# Designing a minibinder against a UPF0102 protein

The binder covers a patch of strands, loops and flanking helices on UPF0102 protein NAG76_16265, from Paenibacillaceae. This surface mixes nonpolar side chains with polar groups and exposed backbone.

Target sequence: MTLNRKQLGAEGEERASLYLQEQGYIIVQRNWRCSSGEIDIIASKDNQLVFVEVRTRTVYAQGAGVNRYGSVLEAITPRKQMQLRRLAEIYLYQSKLRNISLSFDVVLVERSGEHYTLNHIKHAF

Starting minibinder, 69 residues: MSEESKEELKKVIEVASKLVSKGHNAEILLVAFSNQISEKADEGEEGIKEALKQIYQQFKNSLEAAEAQ

Co-folded model of the target and the binder:
């Protein structure tokens, strides 16, 4: 019943990708890697290139006062944010994309039993 | 290239053109197209045909979402 961390992350990323496509995003690339790190999902909508960090977790208890979005954003530290911005610059250079509007988004994927809840936080940082 | 693959390519080009007219970035669409074709290129003609079908459906879904706004 319980997925290990690797399996949970892979399932969350797949669900995030499907969710984004359902919302009209075009998936430009998944699991892009370079020597400096990796980007989970690179997508596009309108005239914007969107770099998506996928966070997947299992929810064991739901309290009415728990701020799930705040907790997710706190886990994406300033150091991680700067890394993602640098990775985006490398991606643009390698893809020969210039003068592109960027967005850094988070998709929170929460599993409870066999159910998944997705929250797309646009312009998260 | 087979006739079926040529027809799929024409469909992709047509929907991409409509996306650009709706404000989508042509260079980003080309990068997305190139990436998805490259993922299937080593599977030969059938891989390319499948990639074209998937690209078409994805671009069409994006166009329909834009028209619904």
């Amino acid at each position: 019943m319980t997925l290990n961390r690797k399996q949970l992350g892979a399932e969350g990323e797949e669900r995030a990708s499907l969710y984004l496509q359902e919302q009209g995003y075009i998936i430009v690339q998944r699991n892009w890697r370079c020597s400096s790190g990796e980007i989970d999902i690179i997508a596009s909508k309108d005239n914007q290139l969107v770099f998506v960090e996928v966070r997947t977790r299992t929810v064991y208890a739901q309290g009415a006062g728990v701020n799930r979005y705040g907790s997710v954003l706190e886990a994406i530290t300033p150091r991680k944010q700067m890394q993602l911005r640098r990775l985006a610059e490398i991606y643009l250079y390698q893809s020969k994309l210039r003068n592109i509007s960027l967005s850094f988004d988070v998709v929170l994927v929460e599993r409870s039993g066999e159910h998944y809840t997705l929250n797309h936080i646009k312009h998260a940082f | 290239m087979s006739e079926e693959s040529k027809e799929e390519l024409k469909k992709v080009i047509e929907v991409a053109s409509k996306l650009v007219s709706k404000g989508h970035n042509a260079e980003i669409l080309l990068v997305a197209f190139s990436n998805q074709i490259s993922e299937k290129a080593d599977e030969g003609e059938e891989g390319i045909k499948e990639a074209l079908k998937q690209i078409y459906q994805q671009f069409k879904n994006s166009l329909e979402a834009a028209e619904a706004q």

All structures and binding outcomes here are in silico predictions from a model's assessment of the interface, not measurements. Each variant is made from and compared with the best design so far, called the template. Target residues are marked as such, and all others belong to the binder.

## Q58->F/N61->T

What do Q58->F/N61->T, both in helix 3, do? They are predicted to impair binding, so the starting design remains the template. Q58 rests against target I26 and hydrogen-bonds to the backbone of target I27. Phenylalanine cannot make that bond and lies against target Q21 instead, which T61 only grazes.

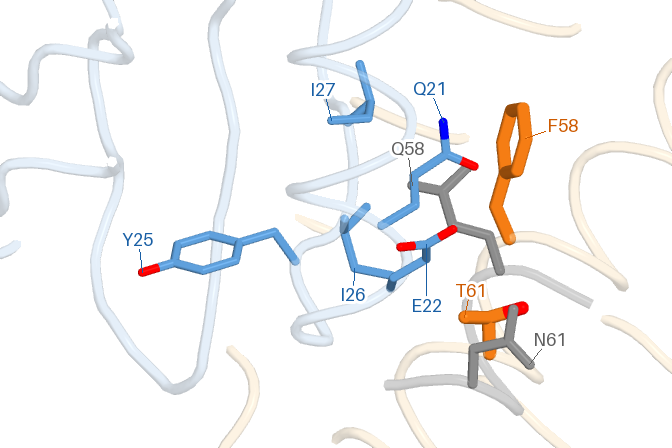
Q58->F/N61->T, with old side chains in gray, new ones in orange, and target residues including Q21, I26 and I27 in blue. Throughout, dashed lines are the polar contacts of just the one model drawn; a bond that most other predictions lack is treated as absent in the text.

## S21->K/H24->F

How does S21->K/H24->F fare? The calculation favors it, and it becomes the template. In the loop, H24 touches target D46 and bonds to its backbone. F24 gives up that bond but spreads across target I26, K45 and D46, and burying this extra surface probably explains the gain. Position 21, in helix 1, has no steady contact before or after.

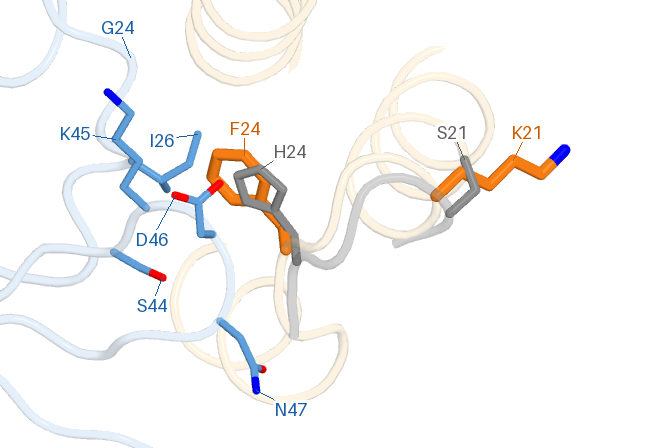
S21->K/H24->F, shown with target I26, K45 and D46.

## Q58->V/A65->D

What follows from Q58->V/A65->D in helix 3? The variant is a far poorer predicted binder. V58 still touches target I26 but loses the bond to target I27. D65 meets target G24 and forms a salt bridge with target K45, while S62 stops pressing against target G24. The new charge pair apparently cannot offset the losses.

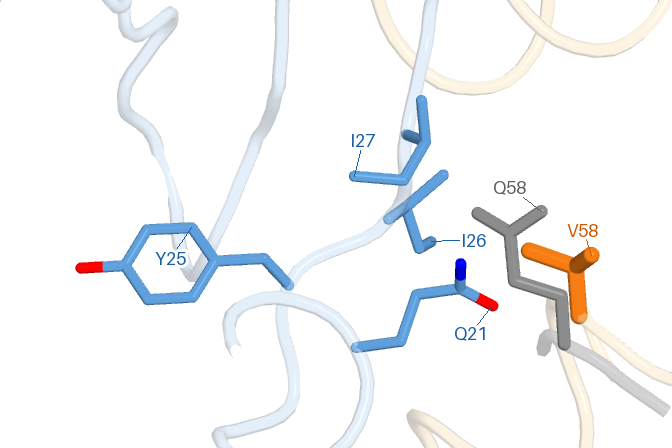
Q58->V with target Q21, I26 and I27.

## N25->Q/A32->N

How does the calculation treat N25->Q/A32->N? It strongly disfavors the pair. N25 ties the loop to target D46 and N47 through hydrogen bonds, whereas the longer Q25 reaches target R98 and I100 instead. In helix 2, N32 trades alanine's contact with target V28 for target I26 and a bond to target I27. G23 also loses its backbone bond to target N47, suggesting that the loop is unseated.

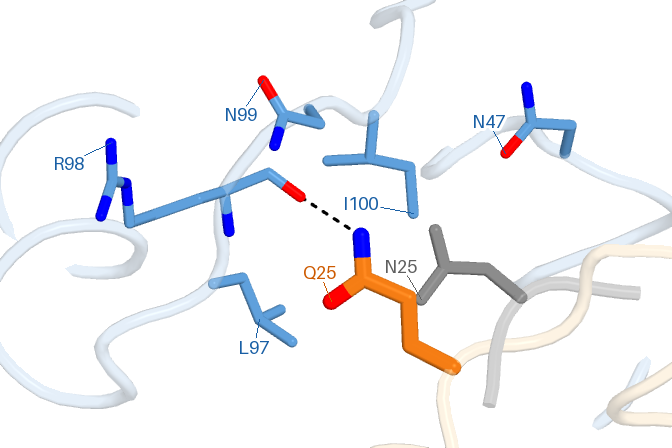
N25->Q with target N47, R98 and I100.

## Q36->K/A65->V

What is the effect of Q36->K/A65->V? This variant is predicted to bind more tightly, and both changes enter the template. In helix 3, A65 only brushes target G24, while the larger valine settles against target Q23 and G24, plausibly filling spare room. Q58 gains contact with target I27, and position 36 in helix 2 loses its faint touch there.

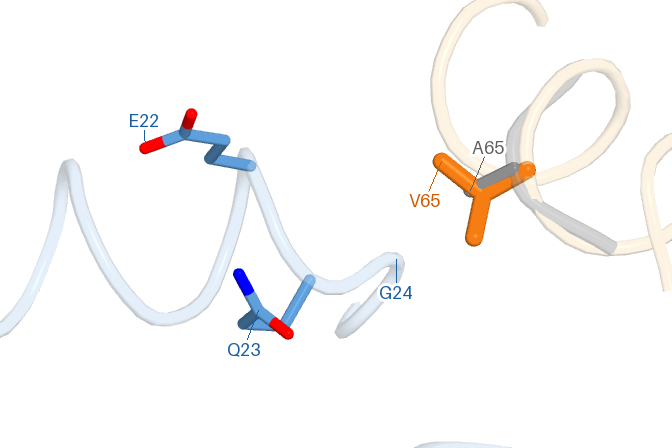
A65->V with target E22, Q23 and G24.

## E27->D/F59->M

Where does E27->D/F59->M leave the design? Predicted binding is about the same, and the template stands. In helix 2, E27 skims target L97, R98 and I100, and the shorter aspartate skims only the first. In helix 3, methionine covers target I26 as phenylalanine does, so a ring seems unnecessary there.

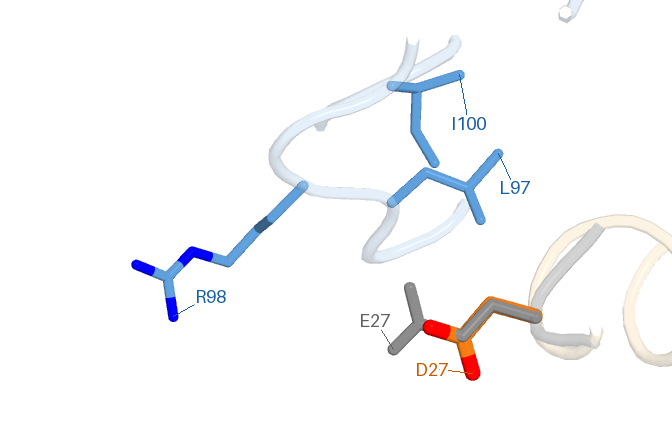
E27->D with target L97, R98 and I100.

## K22->R/F24->W

What comes of K22->R/F24->W? The pair is computed to be roughly neutral and is not kept. Tryptophan retains the loop's contacts with target I26, K45 and D46 and adds target S44, but G23 loses its bond to target N47, so gains and losses may cancel. In helix 1, R22 drops lysine's light touch on target D46.

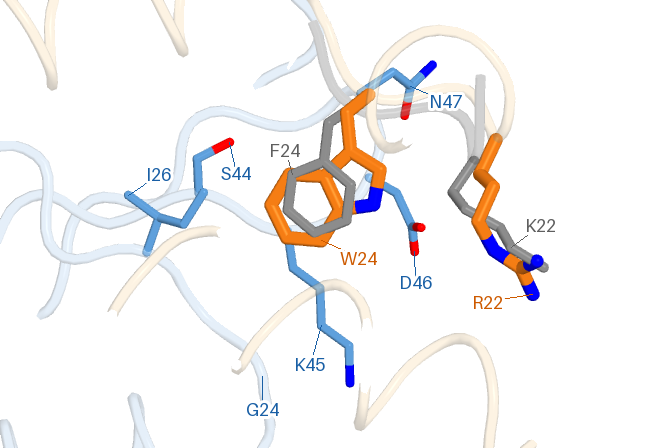
K22->R/F24->W with target I26, S44, K45 and D46.

## V31->A/Q58->R

How does V31->A/Q58->R compare with the template? It is predicted to bind much more weakly. V31 in helix 2 nestles among target V28, S95 and L97, whereas alanine only grazes target V28 and Y91. R58 keeps the bond to target I27 but no longer lies against target I26 and I27. Lost packing at either site could be responsible.

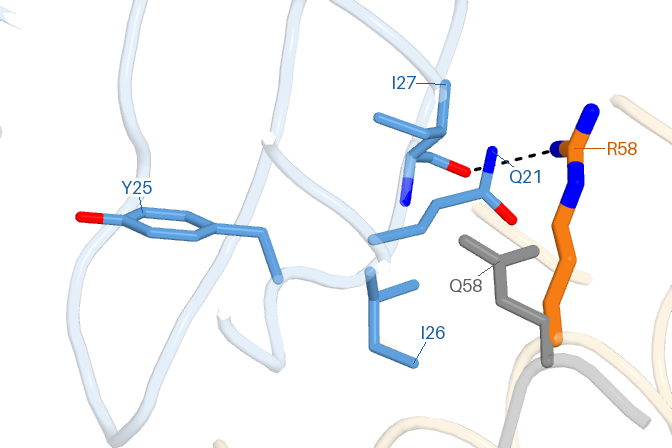
Q58->R with target Q21, I26 and I27.

## I28->M/Q58->T

What happens with I28->M/Q58->T? These changes are computed to be highly unfavorable. I28 in helix 2 sits against target L49 and I100. Methionine adds target V28, S44 and L97, although V31 loses target L97. T58 retains target I26 but seems too short to bond to target I27, which may outweigh methionine's wider reach.

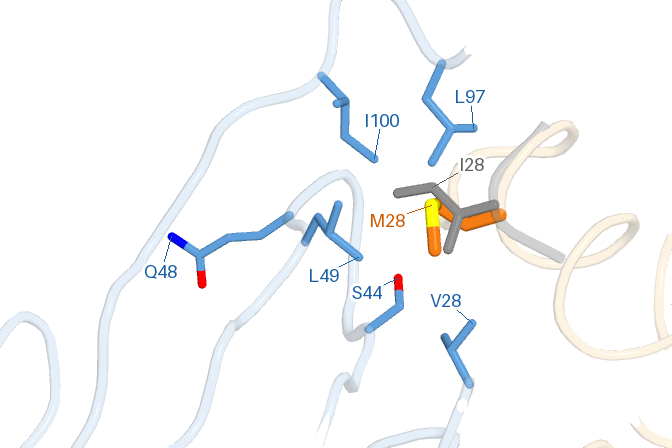
I28->M with target V28, S44, L49, L97 and I100.

## K22->I/F59->Y

What do K22->I/F59->Y do to the design? They leave predicted binding essentially unchanged, and neither is carried forward. Tyrosine rests on target I26 just as phenylalanine does, and its hydroxyl finds no partner on the target. I22 lacks lysine's marginal contact with target D46.

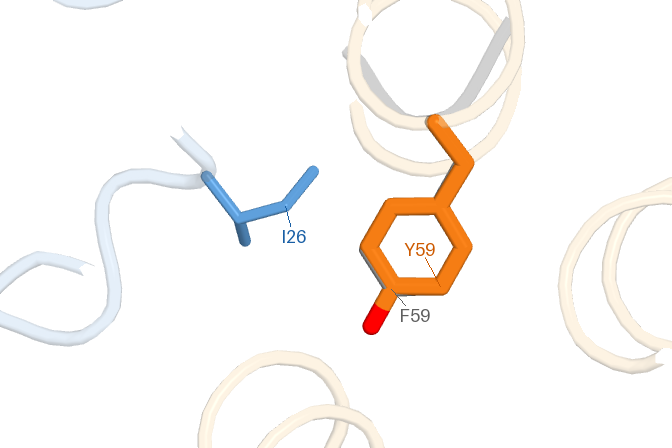
F59->Y with target I26.

## V31->T/A32->V

How do V31->T/A32->V, neighbors in helix 2, fare? The calculation disfavors them. Threonine is about valine's size but more polar, and it only skims target V28, Y91 and L97, suggesting that this site prefers a nonpolar group. V32 keeps target V28 and adds target I26, yet its extra bulk could also share the blame.

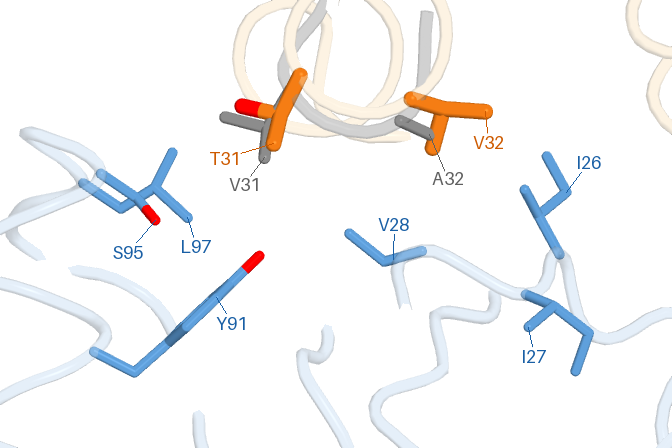
V31->T/A32->V with target I26, V28, S95 and L97.

## G23->L/Q58->Y

What is the outcome of G23->L/Q58->Y? The pair is predicted to impair binding severely. L23 loses glycine's backbone bond to target N47, perhaps because leucine allows the loop fewer shapes. Y58 leans on target Q21 and I27 but has neither glutamine's hydrogen bond nor its contact with target I26.

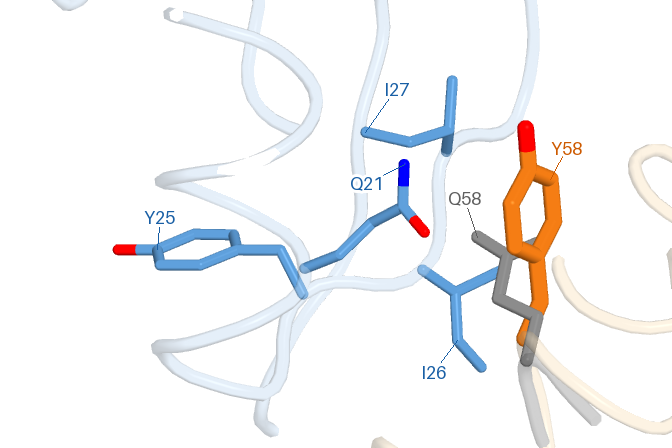
Q58->Y with target Q21, I26 and I27.

## E27->M/I28->F

What do E27->M/I28->F in helix 2 produce? The result is a poorer predicted binder. M27 settles on target L97, and F28 adds target S44, Q48 and L97 to isoleucine's contacts. However, V31 loses target L97 and A32 loses target V28, so the added bulk may disturb the seating of the helix.

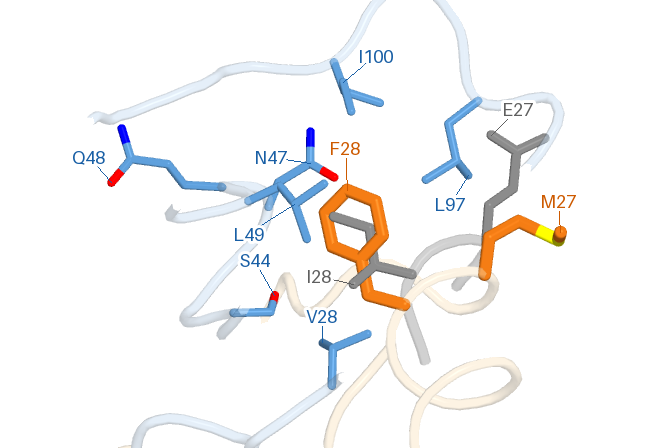
E27->M/I28->F with target S44, Q48, L49, L97 and I100.

## Q58->E/N61->M

How does the calculation judge Q58->E/N61->M in helix 3? It shows no clear preference, so the template stays. Glutamate has nearly glutamine's shape and preserves both the contact with target I26 and the bond to the backbone of target I27, which probably explains the tolerance. M61 swaps asparagine's bond to the backbone of target Q21 for packing against that residue.

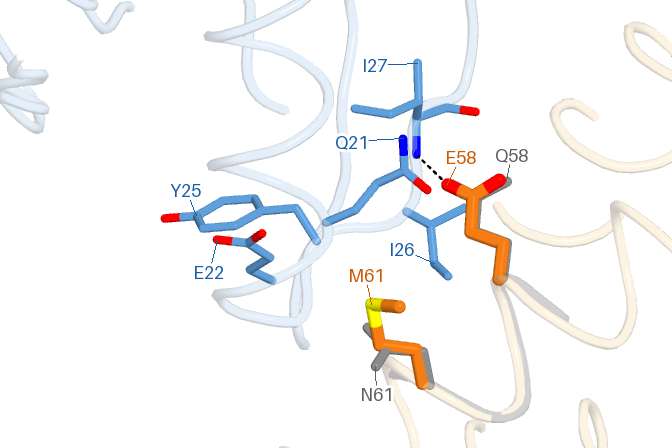
Q58->E/N61->M with target Q21, I26 and I27.

## I28->Q/Q58->P

What results from I28->Q/Q58->P? Much weaker binding is predicted. Q28 bonds to target Y91 but leaves target I100 and places an amide among nonpolar target V28, L49 and L97. Proline loses the bond to target I27 and may distort helix 3. N25 also lets go of target D46 and N47.

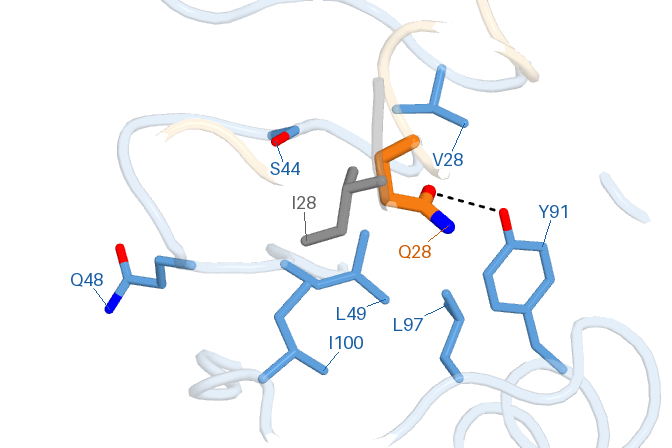
I28->Q with target V28, L49, Y91 and L97.

## N25->Y/N35->S

How does N25->Y/N35->S turn out? It is computed to be unfavorable. Y25 touches target N47 and I100 but loses the backbone bond to target D46, and F24 slips off target K45 and D46. In helix 2, S35 preserves asparagine's bonds to target Q29 and the backbone of target V28, making the loop change the likelier cause.

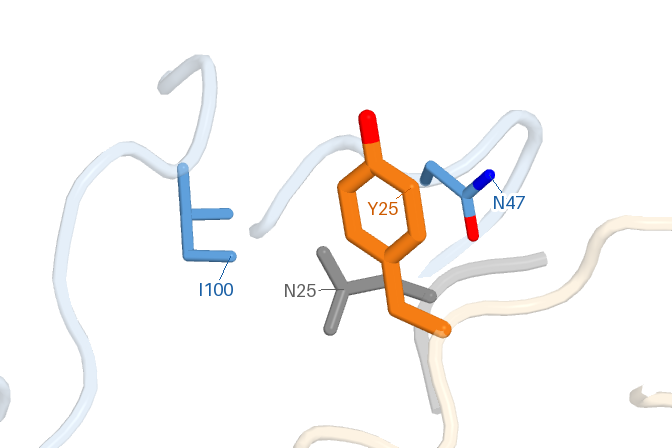
N25->Y with target N47 and I100.

## K22->E/L29->R

What is the effect of K22->E/L29->R? The calculation disfavors this variant by a wide margin. In helix 2, L29 only brushes target I26, whereas arginine presses against it, and F24 loses target I26 and K45. The long, charged side chain may be displacing the ring. E22 makes no steady contact.

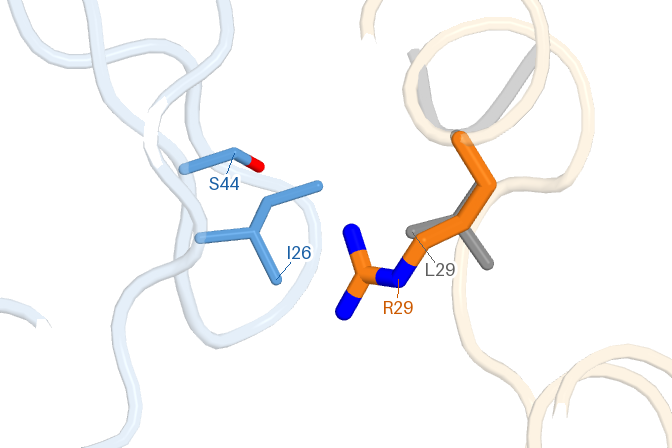
L29->R with target I26 and S44.

## F24->M/A32->R

What happens with F24->M/A32->R? This variant is a much poorer predicted binder. It cannot be placed reliably on the target, so no new contacts explain the result. In the template, F24 covers target I26, K45 and D46, and A32 sits against target V28, where arginine may not fit.

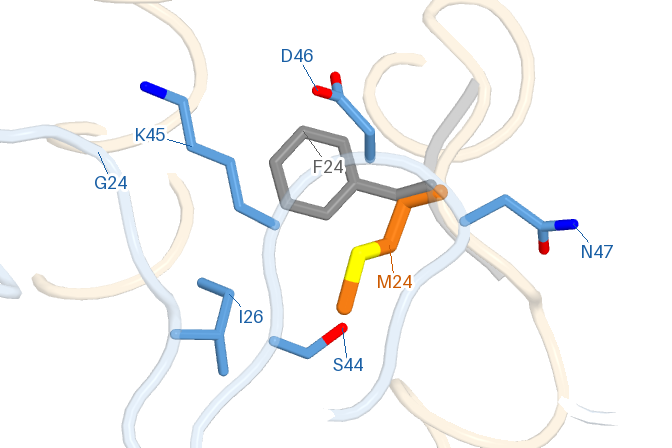
F24->M laid onto the template's pose, with target I26, K45 and D46.

## F24->S/I28->F

How does F24->S/I28->F compare? It is predicted to bind more weakly. Serine leaves only a faint touch on target D46 in place of the ring's broad contact. F28 reaches more of the target than isoleucine does, but V31 again loses target L97, and G23 loses its bond to target N47. Either change could contribute.

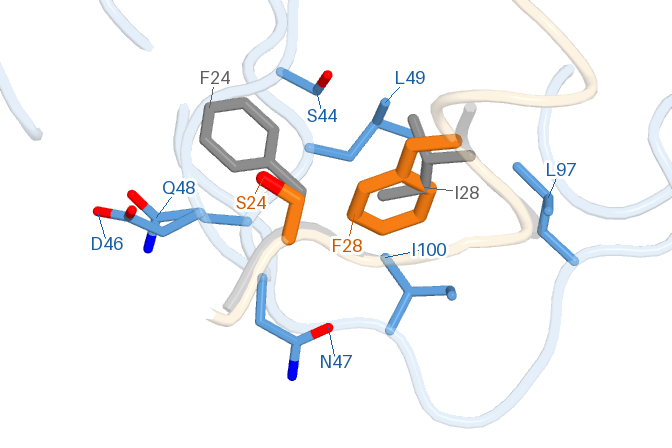
F24->S/I28->F with target D46, N47, L49, L97 and I100.

## The resulting design

The best design carries S21->K/H24->F/Q36->K/A65->V. It is a far better predicted binder than the starting design, and its interface is modelled with confidence.

Final sequence: MSEESKEELKKVIEVASKLVKKGFNAEILLVAFSNKISEKADEGEEGIKEALKQIYQQFKNSLEVAEAQ

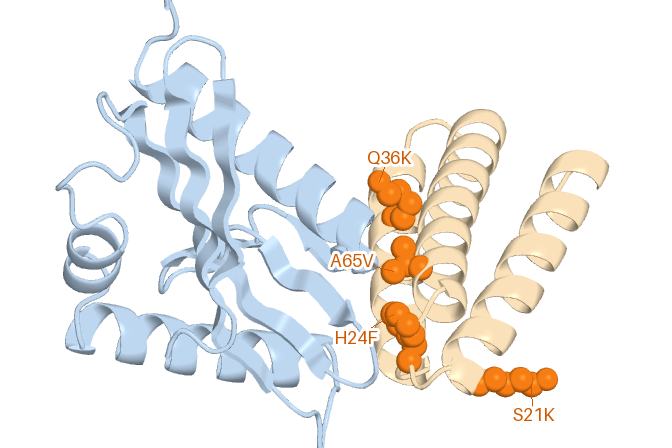
The whole complex, with the target in pale blue, the binder in pale orange and the side chains changed from the start as orange spheres.

## What this target wants from a binder

The predictions favor nonpolar contact framed by hydrogen bonds to the target's backbone, although paired changes make each position's preference an inference. In the loop, they favor G23 and N25 bonding to target D46 and N47, and a large aromatic at 24 reaching target I26.

In helix 2, they favor modest nonpolar side chains: I28 against target L49 and I100, V31 against target V28 and L97, and A32 against target V28. A small polar residue at 35 bonds to target V28 and Q29.

In helix 3, they favor glutamine or glutamate at 58, which both touch target I26 and bond to the backbone of target I27. Phenylalanine, methionine or tyrosine serves at 59, while S62 and V65 cover target G24.

The calculation disfavors variants that give up either role of position 58, unseat the loop, shrink V31 or make it polar, replace I28, or put arginine at 29 or 32. Extra contact is best sought where it leaves the neighboring interactions intact.